User: How does this minibinder sit on its target, a retrotransposon gag domain-containing protein from Austropuccinia psidii MF-1?

Target: MLMNKARSPSKYQDGDNISYSEKESLKQLPEASSWPKFSGTGEYDHLELIDYIDGLFIDIPSIPDYWITARINKALKAHASIWYTEMKEIHGRKNWPWWKSQIMQKYSNGTWIWQKAIAFENDKDSVDKDLYDWCFRQSERLAAIDPQMNIQIRKNKILTQLPGELEHAVKCRCNQN

Starting design: MREKLKANGFTDEEVDVVISLVEKYRKGEGISSSEEEKDILTRVQKKIARAVEDGSEEKDFPPELIRALFVAKNQ

The predicted pose of the binder on its target:
Amino acid sequence: MLMNKARSPSKYQDGDNISYSEKESLKQLPEASSWPKFSGTGEYDHLELIDYIDGLFIDIPSIPDYWITARINKALKAHASIWYTEMKEIHGRKNWPWWKSQIMQKYSNGTWIWQKAIAFENDKDSVDKDLYDWCFRQSERLAAIDPQMNIQIRKNKILTQLPGELEHAVKCRCNQN
Amino acid sequence: MREKLKANGFTDEEVDVVISLVEKYRKGEGISSSEEEKDILTRVQKKIARAVEDGSEEKDFPPELIRALFVAKNQ
Repeated sequence: MLMNKARSPSKYQDGDNISYSEKESLKQLPEASSWPKFSGTGEYDHLELIDYIDGLFIDIPSIPDYWITARINKALKAHASIWYTEMKEIHGRKNWPWWKSQIMQKYSNGTWIWQKAIAFENDKDSVDKDLYDWCFRQSERLAAIDPQMNIQIRKNKILTQLPGELEHAVKCRCNQN
Repeated sequence: MREKLKANGFTDEEVDVVISLVEKYRKGEGISSSEEEKDILTRVQKKIARAVEDGSEEKDFPPELIRALFVAKNQ
């Protein structure tokens, strides 16, 4: 089923330009109501949505970009949905790289990164709990702080927070990531 | 970036150190700081922490600054 009424030169409805391969790709697209939800208040929910959508392009390589970006709002709630609508009204039709950039700019801002850095520094009291869950939380924080950080550097920064005997246990678990 | 940092109450000395730090971070190079630079960066971090705790929307700092400070602190 066609999603959009854009025309061509861009005045034809999208259906006029859909190849067989593109039609098959649309059948593979999970209903947008099933996508991870994002309201603007979750700690990592915007990253979960981004990763999911990036995965859709990997899993469905022939899918037209607009079919996914036109459905983003169905995964958004509350403030995030309002923000999306305002951005679409201002900027019009945009592709996924643009939307990903805007989401990152809005929801991975300097305050958010600062809070992740503080949490990373302060969450050193993990030895009596689940060391795997602690390692996962610290790795997740470092990835949020600096997405370009090399995986080995990330492991080393986590390990420097722990004494030697516990460092060995963490090395074993982090290497299994 | 300089004007925004000055508006947030950083001194010229603090701004100079921060800008140099962000440039090194952008190049992906290791960050080496003298003890005097480390003292300056500690003051910068304290000012940012205070601004975040106060909840001022106008003092939301650039992500690159926060990332560069994090890298420098954990050298």

Advisor: The binder's third helix lays Ile48, Ala49 and Val52 against target Trp114. From its fourth helix, Pro63 meets target Asn109 and Ile113, while Ile66 covers Gly110, Ile113 and Trp114. Binder Arg67 lies against Ile113 and Ile145, hydrogen bonding to the latter's backbone, and Phe70 rests on a hydrophobic patch of Ala117, Phe120, Leu142 and Ile145. Tyr25, in the second helix, touches and hydrogen bonds to target Asp146. Throughout, residues numbered above 100 are the target's, and the rest are the binder's.

Every structure and effect on binding here is computed rather than measured.

User: What does Y25R+A49H+P63F do?

Advisor: Predicted affinity is far lower than the starting design's. The candidate cannot be placed reliably, so its contacts are unknown. Residues facing target Asp146, Trp114 and Ile113 all change together, and none can be blamed alone.

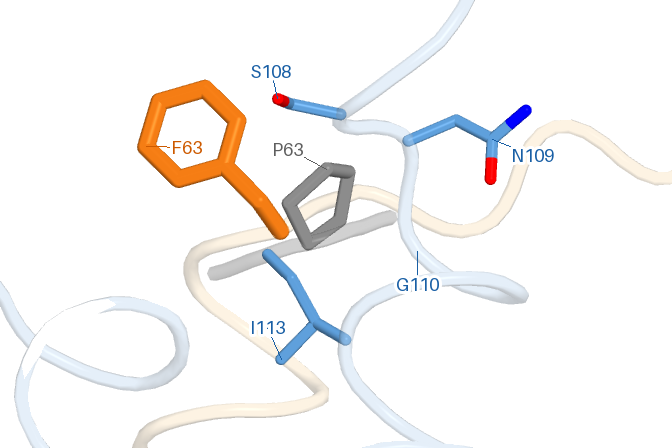
P63F is shown near target Asn109 and Ile113, with the old side chain gray, the new one orange and target residues blue. In every panel, a dashed line is a polar contact in that particular model; only those that persist from model to model count as bonds in the text.

User: What about D60Q+F61Y+R67V?

Advisor: It is a far poorer predicted binder, with no dependable pose. Loop residues Asp60 and Phe61 only graze the target to begin with. Arg67 has more to lose, and branched valine suits helices poorly, but its role is only an inference.

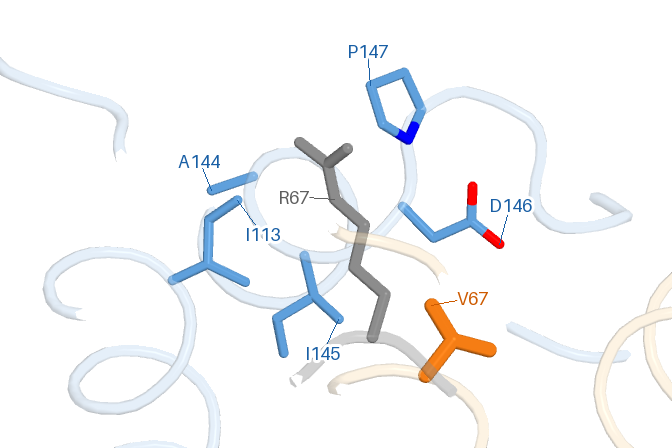
R67V is shown with target Ile113, Ile145 and Asp146.

User: How does Y25K+F61A+V71E fare?

Advisor: It scores below the incumbent, still the starting design. Lys25 trades tyrosine's packing and hydrogen bond for a salt bridge with target Asp146. Ala61 still skims Gly110, while Glu71 makes no lasting contact. Some packing appears elsewhere, but Arg67 leaves Ile113. Losing the ring, or putting an acid near Asp146, may outweigh the gains.

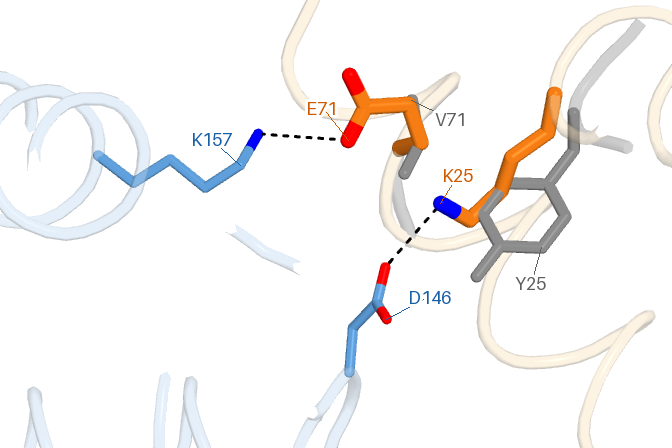
Y25K and V71E appear with target Asp146 and Lys157.

User: And I66P+L69V?

Advisor: The pair is predicted to weaken binding greatly, and its placement is uncertain. Leu69 has no regular target partner, but Ile66 sits centrally against target Ile113 and Trp114. Proline lacks the backbone hydrogen a helix needs and may distort this stretch.

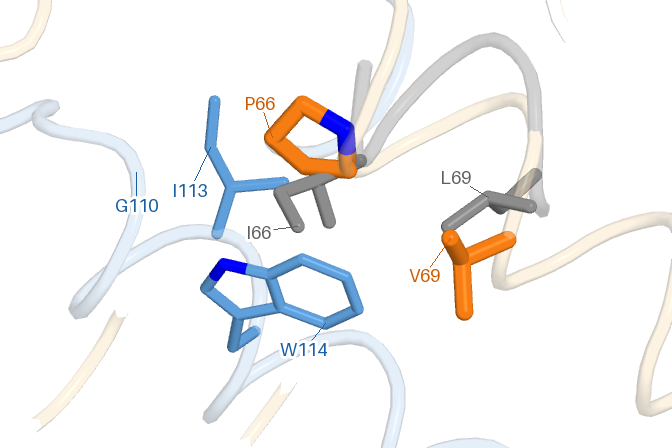
I66P and L69V are drawn with target Gly110, Ile113 and Trp114.

User: What happens with I48Y+F61V+I66L?

Advisor: It scores far below the incumbent, without a trustworthy pose. Both isoleucines normally touch target Trp114, and Phe61 lies near Gly110. The replacements remain largely hydrophobic, which suggests that shape matters here too.

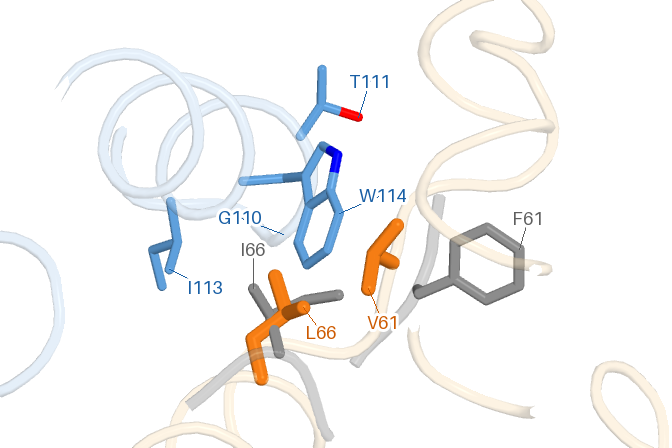
I66L and F61V are shown beside target Gly110, Ile113 and Trp114.

User: How about Q45K+F61H+R67Y?

Advisor: Predicted affinity is lower, and the binder shifts. Tyr67 hydrogen bonds to target Asp146, His61 makes a backbone bond with Gly110, and Lys45 loses glutamine's faint touch on Trp114. Binder Tyr25 gives up its Asp146 bond for Met149 and Lys157, while Ile48 and Ala49 leave Trp114. The new bonds apparently fail to repay those losses.

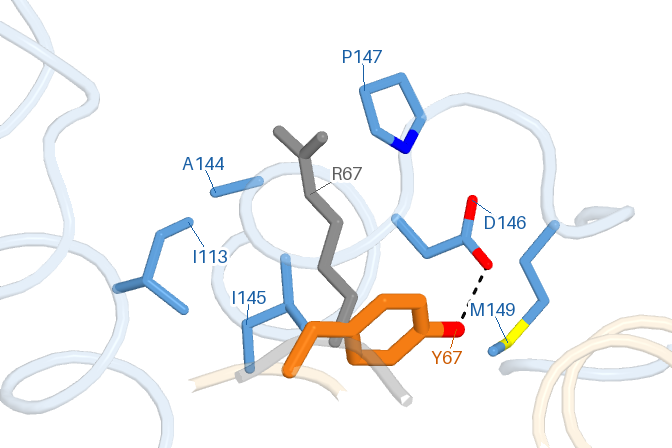
R67Y appears with target Ile145, Asp146 and Met149.

User: What is predicted for D39R+I66P?

Advisor: It is predicted to destabilize the complex severely, leaving no credible pose. Asp39, in the third helix, has no consistent target contact. Proline again replaces Ile66, making it the likelier cause, though neither candidate isolates it.

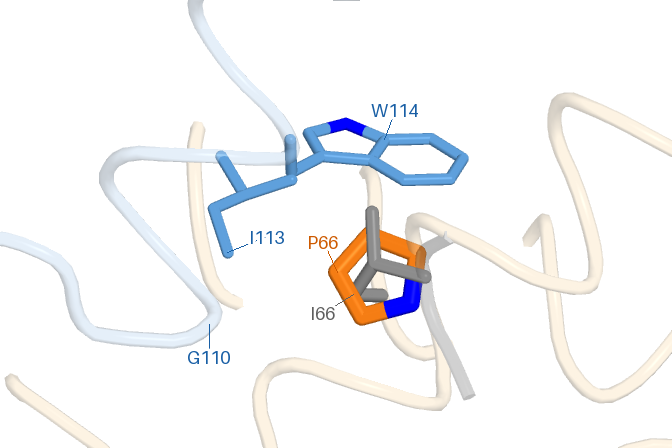
I66P is drawn against target Gly110, Ile113 and Trp114.

User: What does I66F+F70W do?

Advisor: It is a much poorer predicted binder. Phe66 keeps isoleucine's partners, but Trp70 leaves target Ala117 and Phe120 for Met149 and Lys157. Binder Ile48 loses Trp114 and Pro63 loses Ile113, although Tyr25 and Arg67 gain bonds to Gln148 and Ala144. The larger rings may pry the binder from the target helix carrying Trp114.

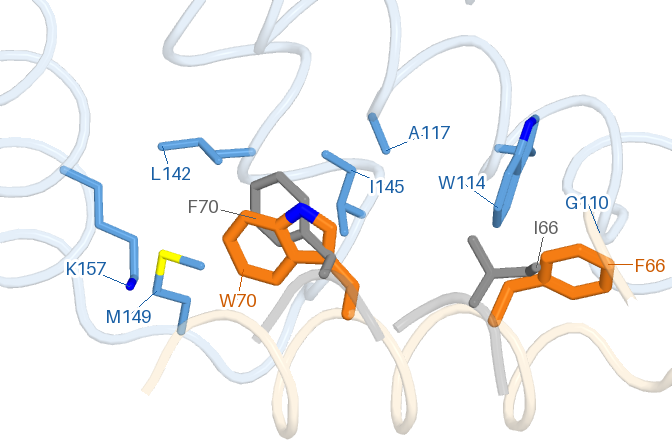
F70W and I66F are shown with target Trp114, Ala117, Leu142 and Met149.

User: And D60N+N74H?

Advisor: Predicted affinity is higher, and this candidate becomes the incumbent. Asn74, near the end of the fourth helix, only brushes target Glu121 and Lys157. His74 rests against Glu121 and hydrogen bonds to it, while its backbone bonds to Lys157. Binder Gln45 also settles against Trp114. Since Asn60 has no lasting contact, histidine's polar ring is the plausible contributor, but both changes carry forward.

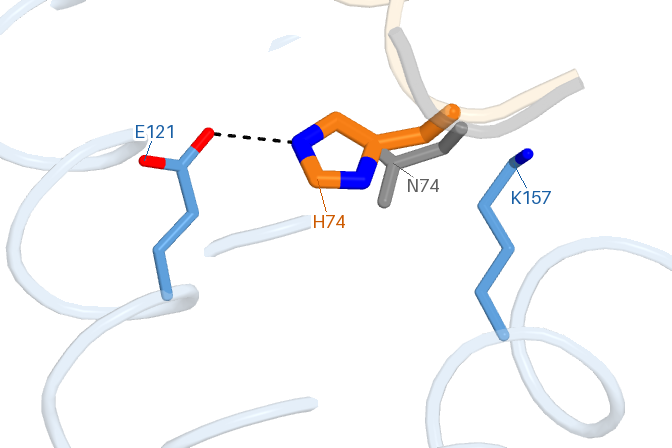
N74H appears with target Glu121 and Lys157.

User: How does Y25H+R67F fare?

Advisor: It scores far below the new incumbent and cannot be positioned with confidence. Histidine may be too short to reproduce Tyr25's bond to target Asp146, and phenylalanine's side chain cannot replace Arg67's bond to the Ile145 backbone.

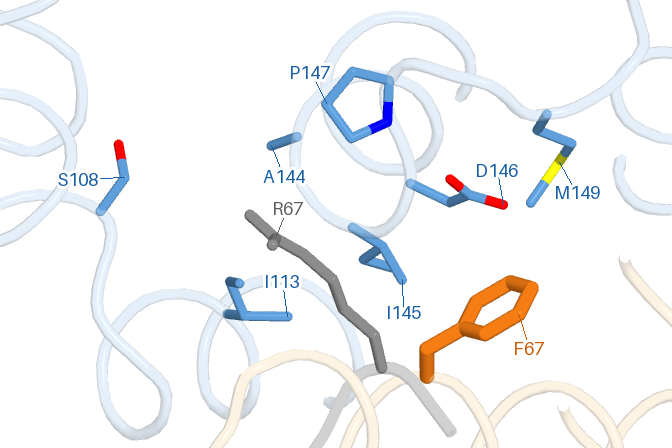
R67F is drawn with target Ile113, Ile145 and Asp146.

User: What about P63F+F70Q?

Advisor: Predicted affinity is much lower, with no reliable pose. Polar glutamine is probably a poor substitute for Phe70 on the target's hydrophobic patch, though replacing compact Pro63 beside Asn109 could also contribute.

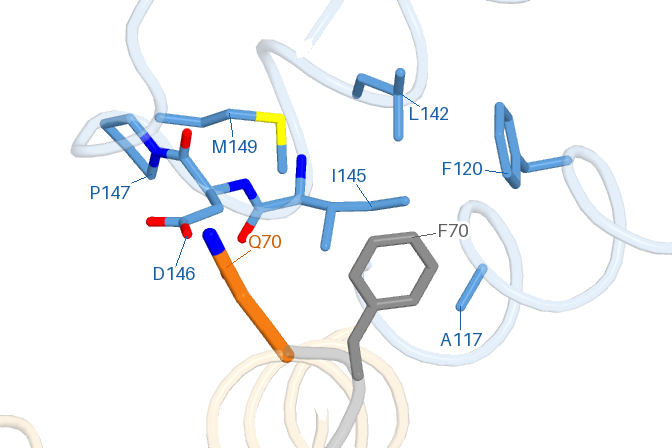
F70Q, laid onto the earlier design's pose, is shown with target Ala117, Phe120, Leu142 and Ile145.

User: What happens with E58L+R67S+V71L?

Advisor: It is predicted to strengthen binding, and all three changes join the incumbent. Where loop residue Glu58 has no steady partner, Leu58 nestles against target Gly110, Thr111 and Trp114, its backbone bonding to Thr111. Ser67 preserves the bond to Ile145's backbone, and Leu71 lies against Asp146, which valine scarcely reaches. Binder Lys59 gains Asn109, while Gln45 leaves Trp114 and Pro63 leaves Ile113. Added nonpolar coverage plausibly explains the gain, though no change is isolated.

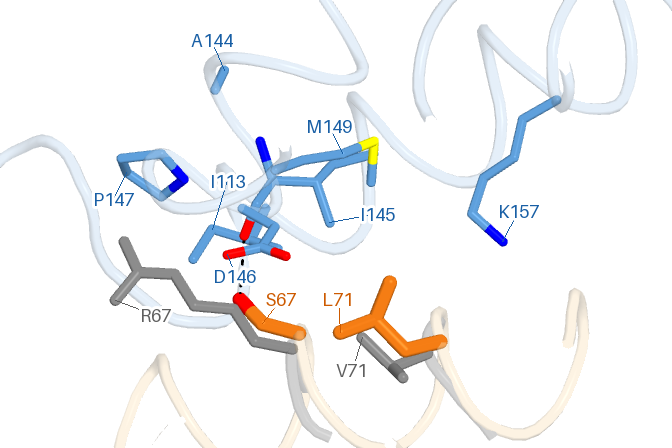
R67S and V71L appear with target Ile113, Ile145 and Asp146.

User: How about L41F+A49T+K59L?

Advisor: It is a poorer predicted binder than that incumbent. Position 41 stays off the target, Thr49 only grazes Trp114, and Ile48 loses that ring. Leu59 exchanges lysine's Asn109 contact for a backbone bond to Thr111, while Leu58 loses its own Thr111 bond and its Gly110 contact. Both helix and loop seem to fit less closely.

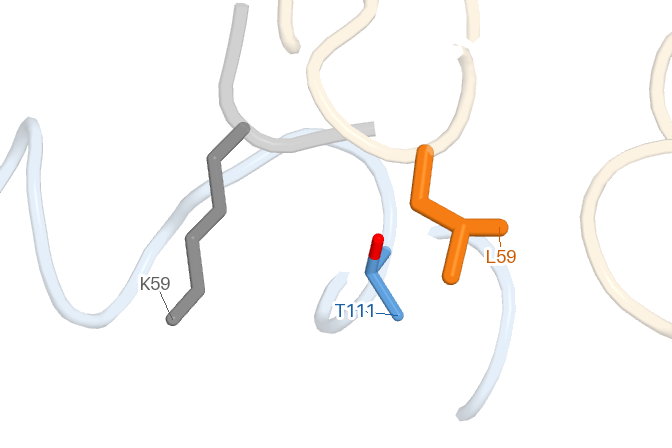
K59L is shown with target Thr111, the old binder laid onto the new pose.

User: What does I48M+L69V do?

Advisor: It is predicted to weaken binding sharply. Met48 still touches target Trp114, and position 69 still has no regular partner. Elsewhere, binder Leu58 loses its bond to Thr111 and Lys73 its salt bridge with Glu121. The contacts at the changed positions do not explain so large a drop.

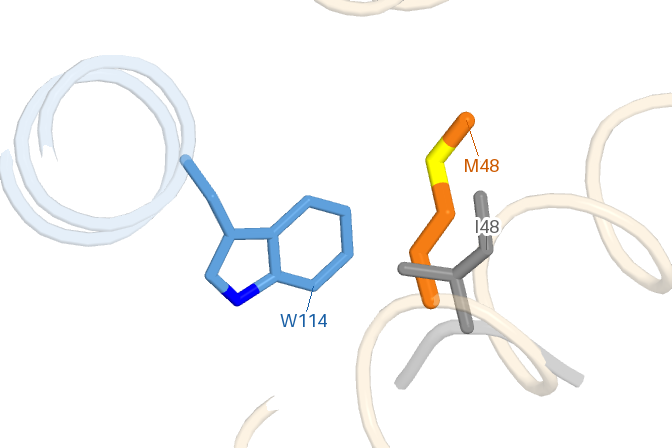
I48M is drawn beside target Trp114.

User: And Q45A+A49T+K59L?

Advisor: It scores below the incumbent. Ala45 remains marginal and Thr49 keeps target Trp114, but Leu59 leaves Asn109 and merely brushes Thr111. Binder Leu58 loses Trp114 and its Thr111 bond. Both candidates containing A49T+K59L lose that bond, suggesting that one or both changes unsettle the loop.

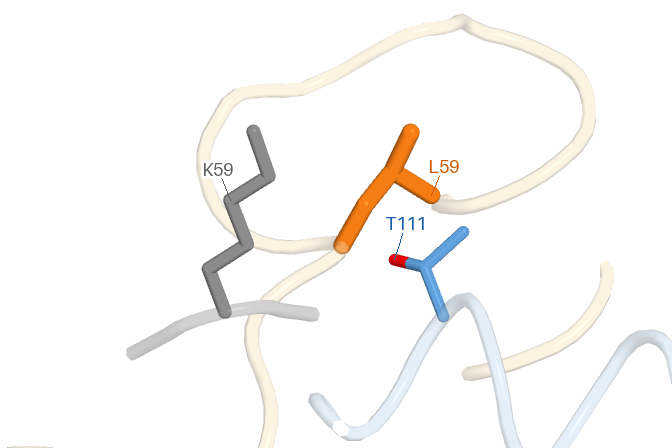
K59L appears near target Thr111, with the old binder laid onto the new pose.

User: What is predicted for I48Q+I66A+S67A?

Advisor: Predicted affinity is far lower, and no convincing pose emerges. The changes remove two large hydrophobic partners of target Trp114 and the hydroxyl that bonds to Ile145's backbone. Any of these losses could matter.

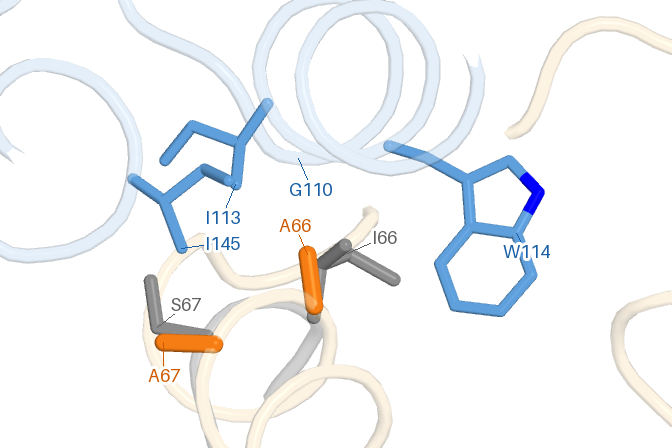
I66A and S67A are shown with target Ile113, Trp114 and Ile145.

User: How does V52F+P63Y fare?

Advisor: It is predicted to destabilize the complex greatly, and the binder's position is unresolved. Val52 and Pro63 are compact residues against target Trp114 and Asn109, respectively, so two aromatic replacements may crowd the interface.

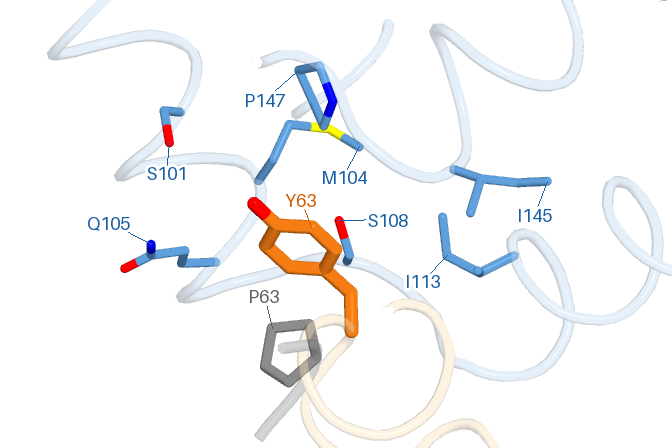
P63Y is drawn with target Met104, Ser108 and Ile113.

User: What about K59H+P63Y+L71Y?

Advisor: It is a poorer predicted binder, so the incumbent stays. His59 loses target Asn109, and Tyr63 touches Ile113 instead of Asn109. Tyr71 hydrogen bonds to Asp146 and reaches Met149 and Lys157, while binder Lys73 adds packing against Glu121. Leaving Asn109 may offset these gains, but the contacts give no clear explanation.

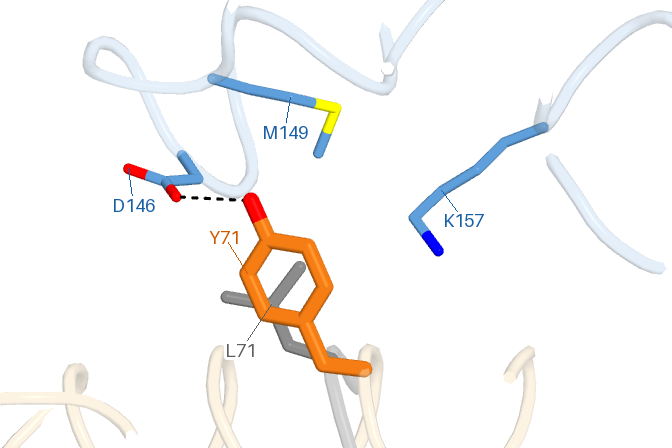
L71Y appears with target Asp146, Met149 and Lys157.

User: Which design is best overall?

Advisor: The incumbent, carrying E58L+D60N+R67S+V71L+N74H, is a far better predicted binder than the start, with a confidently modelled interface.

Final design: MREKLKANGFTDEEVDVVISLVEKYRKGEGISSSEEEKDILTRVQKKIARAVEDGSELKNFPPELISALFLAKHQ

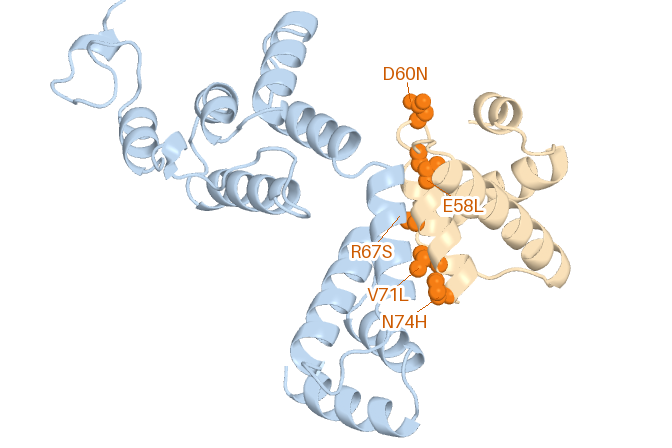
The whole final complex shows the target pale blue, the binder pale orange and side chains that differ from the start as orange spheres.

User: What does this target want from a binder?

Advisor: The predictions favor aliphatic side chains around target Trp114: binder Ile48, Ala49, Val52 and Ile66, joined by Leu58 from the loop. They also favor Phe70 on the hydrophobic patch around Phe120, with Lys59 and compact Pro63 against Asn109.

Around that core, the favored design pairs hydrogen bond donors with target oxygens: Tyr25 with Asp146, Ser67 with Ile145's backbone, and His74 with Glu121. Positively charged Lys73 also pairs with Glu121, and Leu71 adds packing against Asp146.

The predictions disfavor candidates with proline at 66, bulkier rings at 52, 63, 66 or 70, polar replacements at 48, 49 or 70, or no tyrosine at 25. Even conservative swaps at 48 and 66 accompany large predicted losses. Because the changes come in groups, these preferences are inferences, but the favored candidates extend the interface while keeping its hydrophobic core in place.